# A minibinder for a Planctomycetia response regulator

The target is a response regulator from Planctomycetia, possibly a single domain of the protein.

Target sequence: MTATLPQRDLHILITDDDPNMRAMLREIVEAVGAFKTHLAANGNEACEIAQSETVHLALLDYQMPQLTGMETLQLLRQMQEVLPAILITADATLELVRKAMNAQFYSVIPKPFSKNVVTTTVVRALIRFYGDNVVENPKNGEPPASKPAEPAATTPDKPLQ

Starting binder sequence: QPFFDFDEEDVHAMYNYFLDELRGPGEDDEGIDFEDAKDQLKEFKKWIKDLDMDDEERKQFLRLAEILLELVEEKIEEEEEQ

Backbone model:
Amino acid sequence: MTATLPQRDLHILITDDDPNMRAMLREIVEAVGAFKTHLAANGNEACEIAQSETVHLALLDYQMPQLTGMETLQLLRQMQEVLPAILITADATLELVRKAMNAQFYSVIPKPFSKNVVTTTVVRALIRFYGDNVVENPKNGEPPASKPAEPAATTPDKPLQ
Amino acid sequence: QPFFDFDEEDVHAMYNYFLDELRGPGEDDEGIDFEDAKDQLKEFKKWIKDLDMDDEERKQFLRLAEILLELVEEKIEEEEEQ
């Protein structure tokens, strides 16, 4: 796979009831690559967008009026069985992270967040689900070059060859 | 590269790496070594404490690392009950 392949026209849905947050997230996402962004102020608007567009990644605010980000993702996945999503929340607790993992969110980003946090998370999600040829700089999605520790896991499960 | 100092981006990439490892990719996963993940998360916390980063961001990542440790300990207990 080469970095010169054309990027797909990916659609990123951004749902947050704060218009400043929507604008900031759009700016961050569009700096990552040539994506089509869609802004929704609530879960109902997010669902309306998904009825007219194929969405490839959703950034969902958790605390929204009427529909939480988790309830919104459930409705979106009734329209698109495969939809990676990133939950953005002011209250990243153990209970919320556990619920997000059980609901198959790709990641949870606490507020407030930096540009780099969002950029790295979006790139990793896109590479995970669509391959590294869909982003301009896939290095942002790679794990650090070294892990803190790596035990040797040797299992002699076929010594009788 | 003057922008490659370890910073919030590197720490967040490690957070997502651990979160992805804990999620497990499905039935073909022979199982993550949760005891190893626990040790790695302890080292991750030491790394966060030593980085030159904003105090509020450090606090957030330490909190996230603690959440991941709790999830790993839950998985270890689940394996011991089986």
């Amino acid at each position: 796979m080469t970095a010169t392949l054309p990027q797909r026209d990916l659609h990123i849905l951004i749902t947050d009831d704060d218009p400043n947050m929507r604008a900031m997230l759009r700016e961050i996402v569009e700096a990552v690559g040539a994506f089509k962004t869609h802004l929704a102020a609530n879960g109902n608007e997010a669902c309306e967008i998904a009825q007219s567009e194929t969405v490839h990644l959703a950034l969902l605010d958790y605390q929204m009026p009427q529909l939480t980000g988790m309830e919104t993702l459930q409705l979106l996945r009734q329209m698109q069985e495969v939809l990676p999503a990133i939950l953005i929340t002011a209250d990243a607790t153990l209970e919320l992270v556990r619920k997000a993992m059980n609901a198959q969110f790709y990641s949870v980003i606490p507020k407030p967040f930096s540009k780099n946090v969002v950029t790295t998370t979006v790139v990793r999600a896109l590479i995970r689900f669509y391959g590294d040829n869909v982003v301009e700089n896939p290095k942002n999605g790679e794990p650090p070059a070294s892990k803190p520790a790596e035990p040797a896991a040797t299992t002699p499960d076929k010594p009788l060859q | 590269q003057p922008f490659f100092d370890f910073d919030e981006e590197d720490v967040h990439a490690m957070y997502n790496y651990f979160l992805d490892e804990l999620r497990g990719p499905g039935e073909d996963d022979e199982g993550i070594d949760f005891e190893d993940a626990k040790d790695q998360l302890k080292e991750f916390k030491k790394w966060i404490k030593d980085l030159d980063m904003d105090d509020e961001e450090r606090k957030q990542f330490l909190r996230l690392a603690e959440i991941l440790l709790e999830l790993v300990e839950e998985k270890i207990e689940e394996e011991e009950e089986q």

Every structure and every effect on binding described here comes from computation, not experiment.

## Helix 3 and the end of helix 1

Step 1 pairs E57K with L71H, and together they are expected to weaken binding greatly. Both swaps lie in the binder's helix 3, where E57 only grazes target S114 and L71 rests against target L94 and R98. The variant cannot be placed reliably on the target. Histidine is probably a poor substitute for leucine on this nonpolar patch, although the charge reversal at 57 may share the blame. The starting design remains the parent, the best design so far and the basis for the next swap.

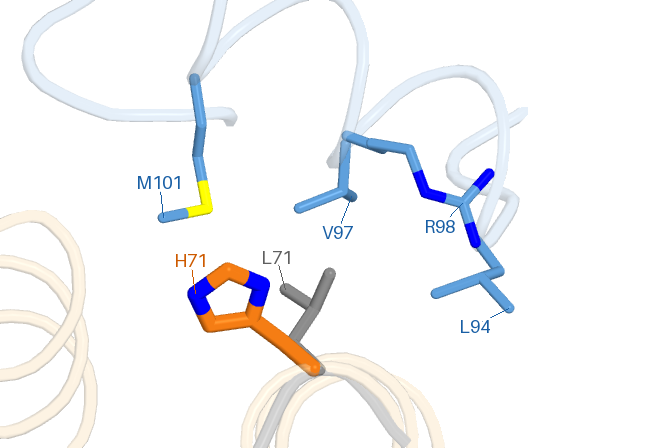
L71H is overlaid on the parent's pose near target L94, V97, R98 and M101, with the old side chain gray, the new one orange and target residues blue. The close-ups each come from a single predicted structure, whose polar contacts are dashed; a bond that most other predictions lack is treated as absent in the text.

Under L64A, step 2, the predicted affinity falls steeply. In the parent, L64 of helix 3 lies against target P110, while the variant has no dependable pose. Alanine keeps only a methyl group, so it may leave a gap at the interface or between the binder's own helices. The leucine stays.

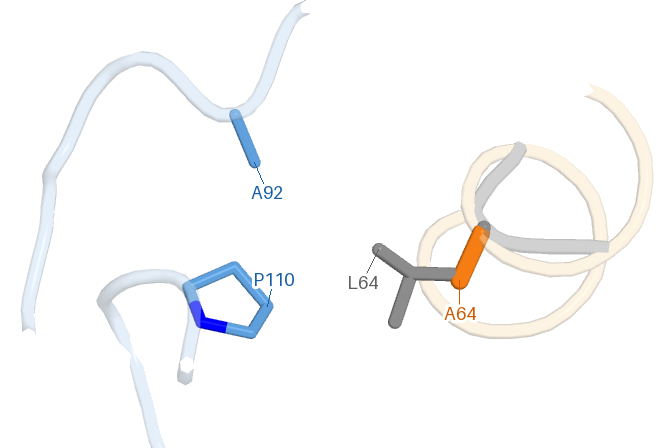
L64A is shown on the parent's pose beside target A92 and P110.

Given R23V and F61R in step 3, the model would expect diminished binding. R23, in helix 1, hydrogen-bonds to the backbone of target F105 and Y106 and leans on Y106, whereas F61 in helix 3 just brushes target V117. The new contacts are uncertain. Valine cannot supply arginine's side-chain hydrogen bonds, but a charge replacing the aromatic ring at 61 could also be costly. Neither swap is kept.

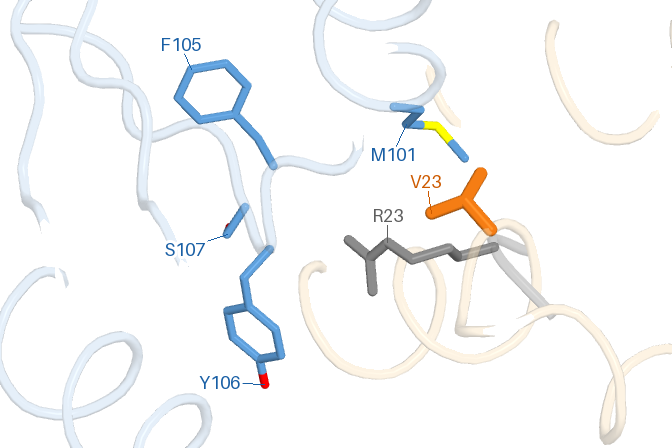
R23V is laid over the parent's pose near target M101, F105, Y106 and S107.

## Helix 2

In step 4, one would expect the Q40R variant to bind about as tightly as the parent. Q40 sits in helix 2, just within reach of target K147 and P148, and the arginine instead meets target P151. The binder shifts, gaining contacts that include a salt bridge from its D20 to target R124. It also loses the hydrogen bonds from its H12 to target T121 and from its R23 to the target F105 backbone. These gains and losses may cancel, and the parent is retained.

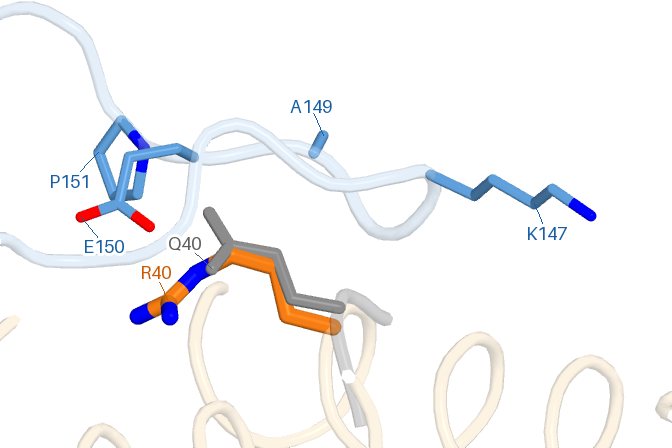
Q40R appears with target K147, A149, E150 and P151.

If Q40K is applied in step 5, predicted binding stays essentially flat. The lysine finds no lasting partner, the pose moves, and binder H12 again loses its bond to target T121. With glutamine, arginine and lysine faring alike, position 40 appears to contribute little. Q40 stays.

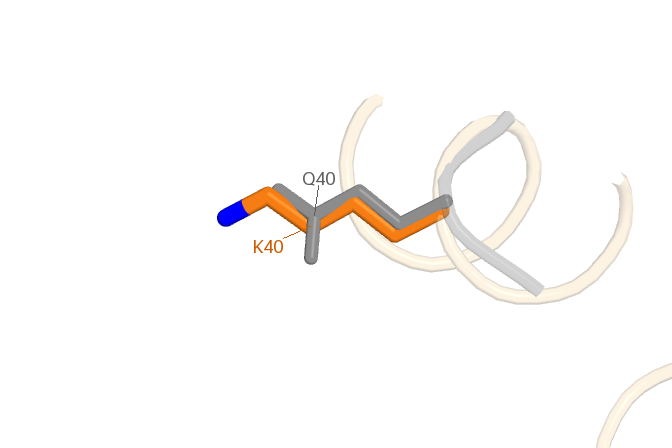
Q40K is shown with the parent laid onto the new pose and no target residue close enough to draw.

## Along helix 1

Step 6, D10N with R23M, is expected to weaken binding. Both positions are in helix 1, where D10 makes only passing contact with target P144 and R23 bonds to the target backbone. No clear binding arrangement emerges for the variant. Methionine offers a long, flexible chain but no hydrogen-bond donor, which could explain the decline, though D10N is not tested separately. Both are discarded.

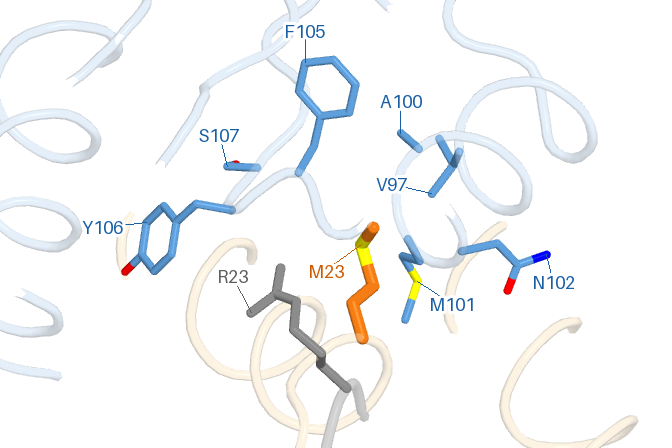
R23M is superimposed on the parent's pose amid target residues including M101, F105, Y106 and S107.

Under E9D and L71K, step 7, the computed affinity drops sharply. E9 in helix 1 skims target N116, T120 and N140, and aspartate shortens it while preserving its charge. At 71, lysine would bring a positive charge to the leucine's site beside target L94 and the positive R98. The variant's placement is unresolved, but both polar replacements of L71 accompany large losses, suggesting a need for nonpolar packing. Neither is tested alone, so this remains an inference. The parent stands.

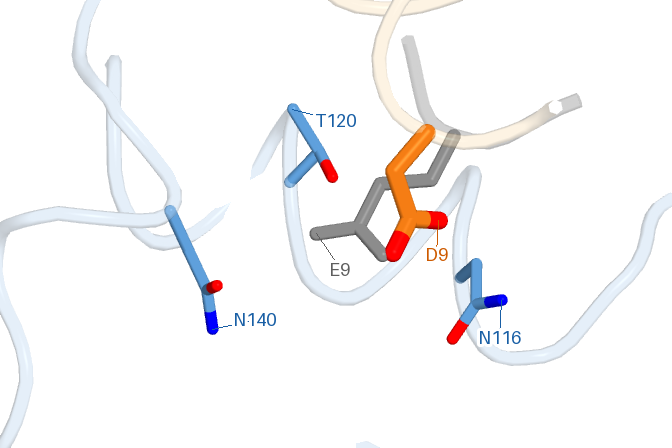
E9D is drawn on the parent's pose near target N116, T120 and N140.

Given R23E alone in step 8, the model would expect weaker binding. Glutamate cannot donate the hydrogen bonds that arginine makes to the backbone of target F105 and Y106, and the variant settles into no trustworthy pose. This step isolates position 23. Valine, methionine and glutamate all lack a side-chain donor, so losing those bonds is a plausible common cause. R23 is retained.

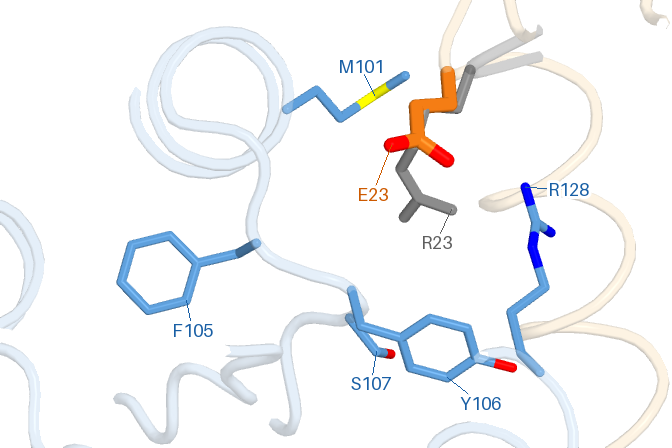
R23E is overlaid on the parent's pose with target M101, F105, Y106, S107 and R128.

In step 9, one would expect the variant carrying Y17D and D29K to bind far more weakly than the parent. Y17 in helix 1 hardly reaches target K147, and D29, in a binder loop, has no persistent target partner. The variant's position is uncertain, and such marginal contacts do not explain the loss. An effect on the binder's own fold is possible. Both swaps are dropped.

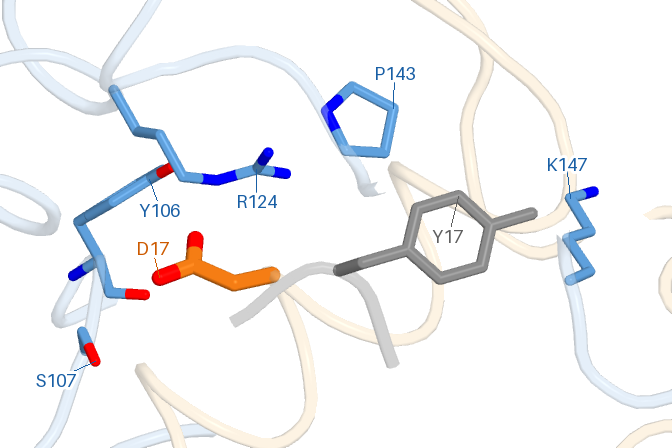
Y17D is placed on the parent's pose near target Y106, S107, R124, P143 and K147.

## The target-facing sides of helices 1 and 3

If I67L is applied in step 10, predicted binding goes down. I67 of helix 3 nestles against target T93, L94 and V97, but the leucine variant cannot be positioned with confidence. The two side chains have the same size and similar hydrophobicity, differing in where they branch. This patch therefore seems sensitive to shape, and I67 stays.

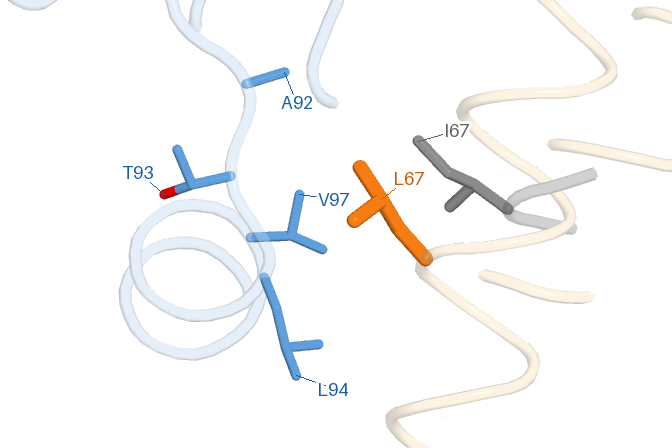
I67L is shown beside target A92, T93, L94 and V97.

Step 11 combines H12E and Q60D, a pair expected to weaken binding. H12 in helix 1 lies against target V117 and hydrogen-bonds to target T121, while Q60 in helix 3 lightly touches target P110, K111 and P112. The variant yields no reliable contacts. Two more carboxylates may be hard to accommodate beside these largely uncharged residues, but their effects cannot be separated. The parent is unchanged.

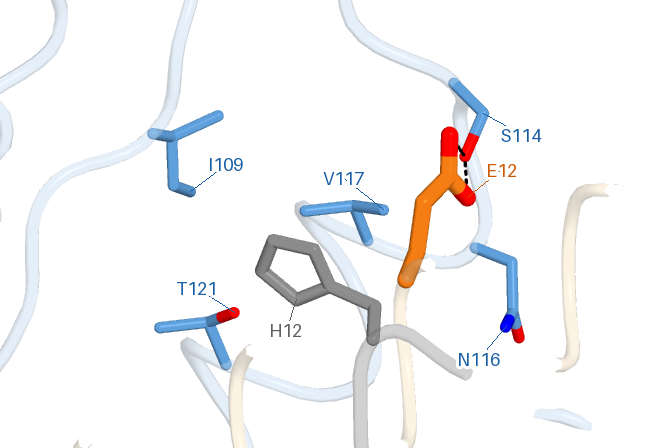
H12E appears among target I109, S114, N116, V117 and T121.

Under I67E, step 12, the modelled affinity moves far downward, and no convincing complex forms. Occupying the isoleucine's site against target T93, L94 and V97 would mean stripping water from a charged group with no countercharge among them. The loss exceeds that with leucine, suggesting that this position needs hydrophobicity first and a matching shape second. The swap is rejected.

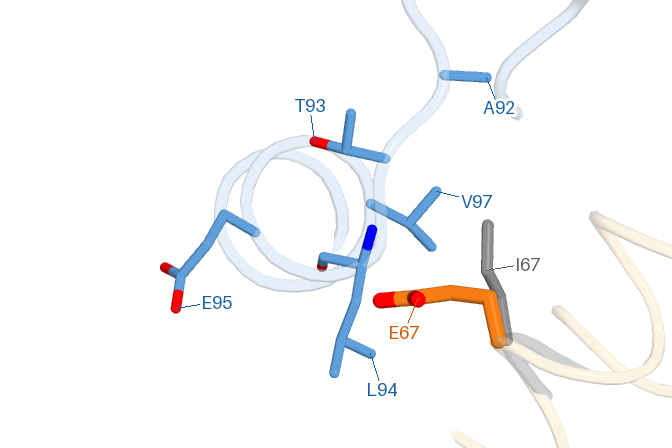
I67E is laid onto the parent's pose near target A92, T93, L94, E95 and V97.

Given E9V in step 13, the model would expect largely unaltered binding. The glutamate's faint contacts with target N116, T120 and N140 give way to a valine with no consistent partner, and the pose shifts. A charge at 9 thus seems dispensable, which points further toward L71K as the main cost in step 7. With no clear gain, E9 stays.

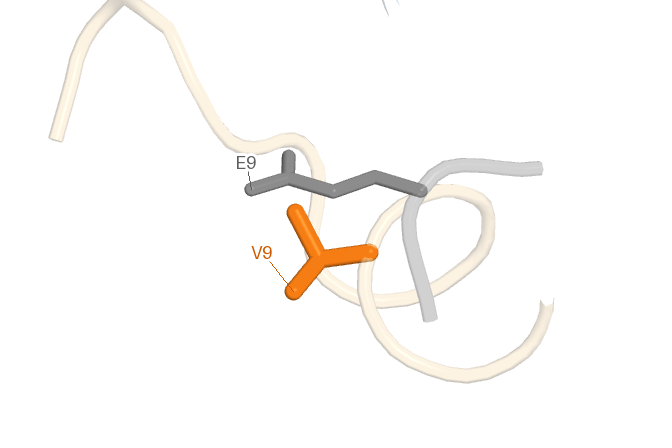
E9V is shown with the parent fitted onto the new pose and no target residue within drawing range.

## Around the target's V97 to S114 stretch

In step 14, one would expect the variant with L19F and E57Y to bind more tightly than the parent. L19 in helix 1 contacts target M101 and S107, and phenylalanine extends that reach to V97, A100, Y106 and V108. In helix 3, where E57 only grazes target S114, tyrosine lies against target F113 and S114 and hydrogen-bonds to their backbone.

The pose adjusts, bringing binder R23 against target M101 and Q104 and binder E56 against target P112. Both rings plausibly help by covering more surface, but neither can take the credit alone. This variant becomes the parent.

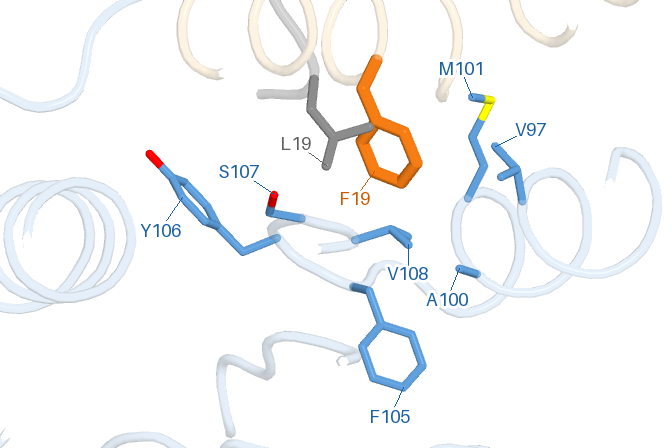
L19F is shown among target V97, A100, M101, F105, Y106, S107 and V108.

If Y15L is applied to this new parent in step 15, predicted binding goes up substantially. Y15, in helix 1, hydrogen-bonds to the target V108 backbone in the starting design but scarcely touches it in the current parent. Leucine makes no stable target contact, so the benefit is probably indirect.

As the binder resettles, its H12 gains a hydrogen bond to the target V108 backbone and its N16 moves against target S107. Binder Y57 and Q60 lose their bonds to the backbone of target S114 and K111, respectively, and binder L64 leaves target P110. Removing the bulky ring may let helix 1 sit better along the target's strand, apparently outweighing those losses. Y15L is carried forward.

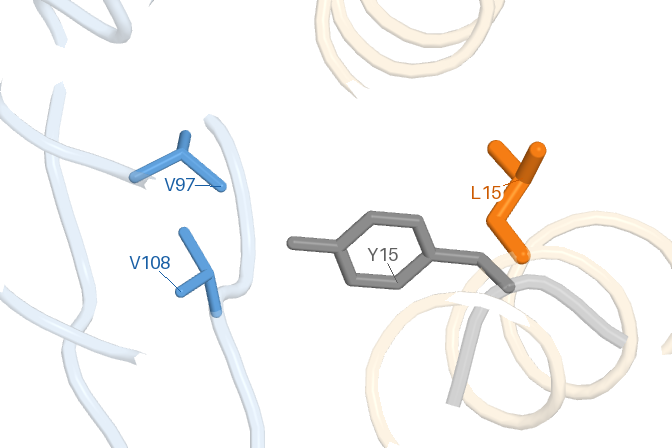
Y15L is drawn with target V97 and V108.

Step 16, R63Q, is expected to leave binding about as it is. R63 in helix 3 forms a salt bridge with target D91 in the starting design, but by now it only brushes target A92 and T93. Glutamine hydrogen-bonds to the A92 backbone in a shifted pose. The new bond brings no clear advantage, perhaps because it merely replaces one to water, and R63 stays.

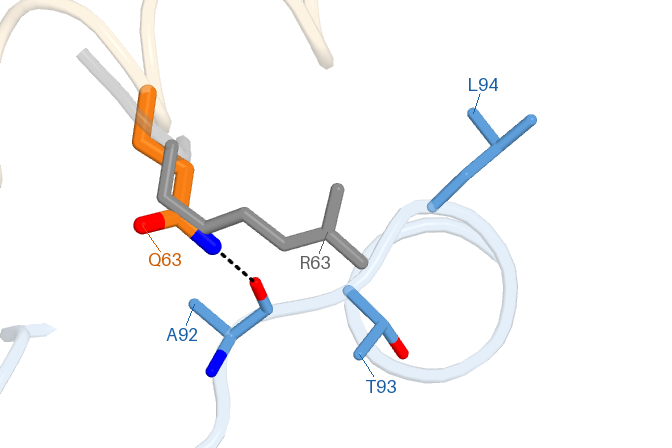
R63Q appears next to target A92, T93 and L94.

Under F6L and F19Y, step 17, the predicted affinity hardly moves. F6, in a binder loop, has a glancing contact with target K158 that leucine does not maintain. Tyrosine at 19 preserves much of the phenylalanine's packing and adds hydrogen bonds to the backbone of target A100 and F105, while binder R23 gains one to target Q104. The cost of burying a hydroxyl may offset these bonds, or F6L may mask a gain. The parent is kept.

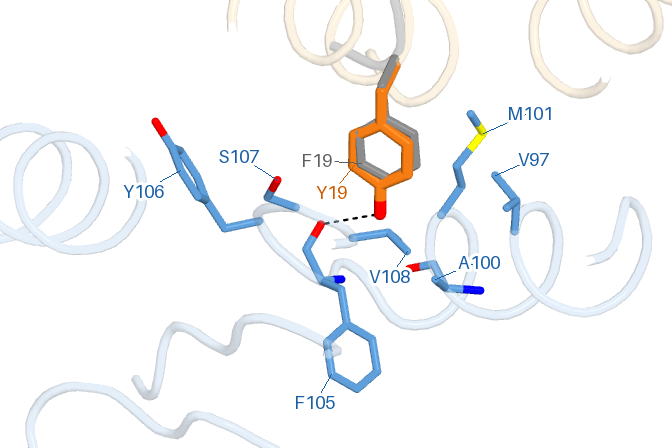
F19Y is shown with target V97, A100, M101, F105, Y106, S107 and V108.

## The complex as a whole

The best design is that of step 15, carrying Y15L, L19F and E57Y. It has a confidently modelled interface and is predicted to bind far better than the starting design.

Final binder sequence: QPFFDFDEEDVHAMLNYFFDELRGPGEDDEGIDFEDAKDQLKEFKKWIKDLDMDDEYRKQFLRLAEILLELVEEKIEEEEEQ

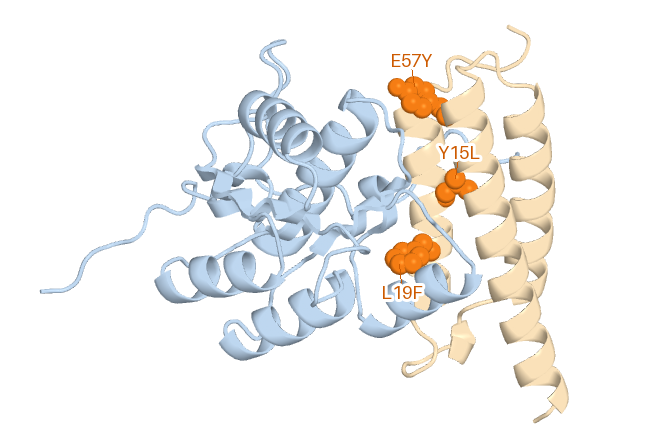
The whole final complex shows the target in pale blue and the binder in pale orange, with side chains that differ from the start as orange spheres.

The predictions favor a binder that covers the target's L94 to M101 helix and the neighboring strand with well-fitted nonpolar side chains. On helix 3, this means isoleucine at 67 against target L94 and V97, and probably leucine at 71, with binder E74 pairing with target R98. Leucine at 64 is preferred to alanine, at least in the starting pose. Aromatic rings at 19, against target V97, M101 and V108, and at 57, against target P112 to S114, are favored as a pair.

On helix 1, the predictions favor leucine over tyrosine at 15 and arginine at 23 to bond with the target F105 and Y106 backbone. Binder H12 and N16 add hydrogen bonds to target V108 and S107. Positions 9, 40 and 63 appear more tolerant, and extra hydrogen bonds do not by themselves raise predicted affinity. The changes to avoid are a charge or altered branching at 67, alanine at 64, loss of the donor at 23 and, less certainly, a polar residue at 71.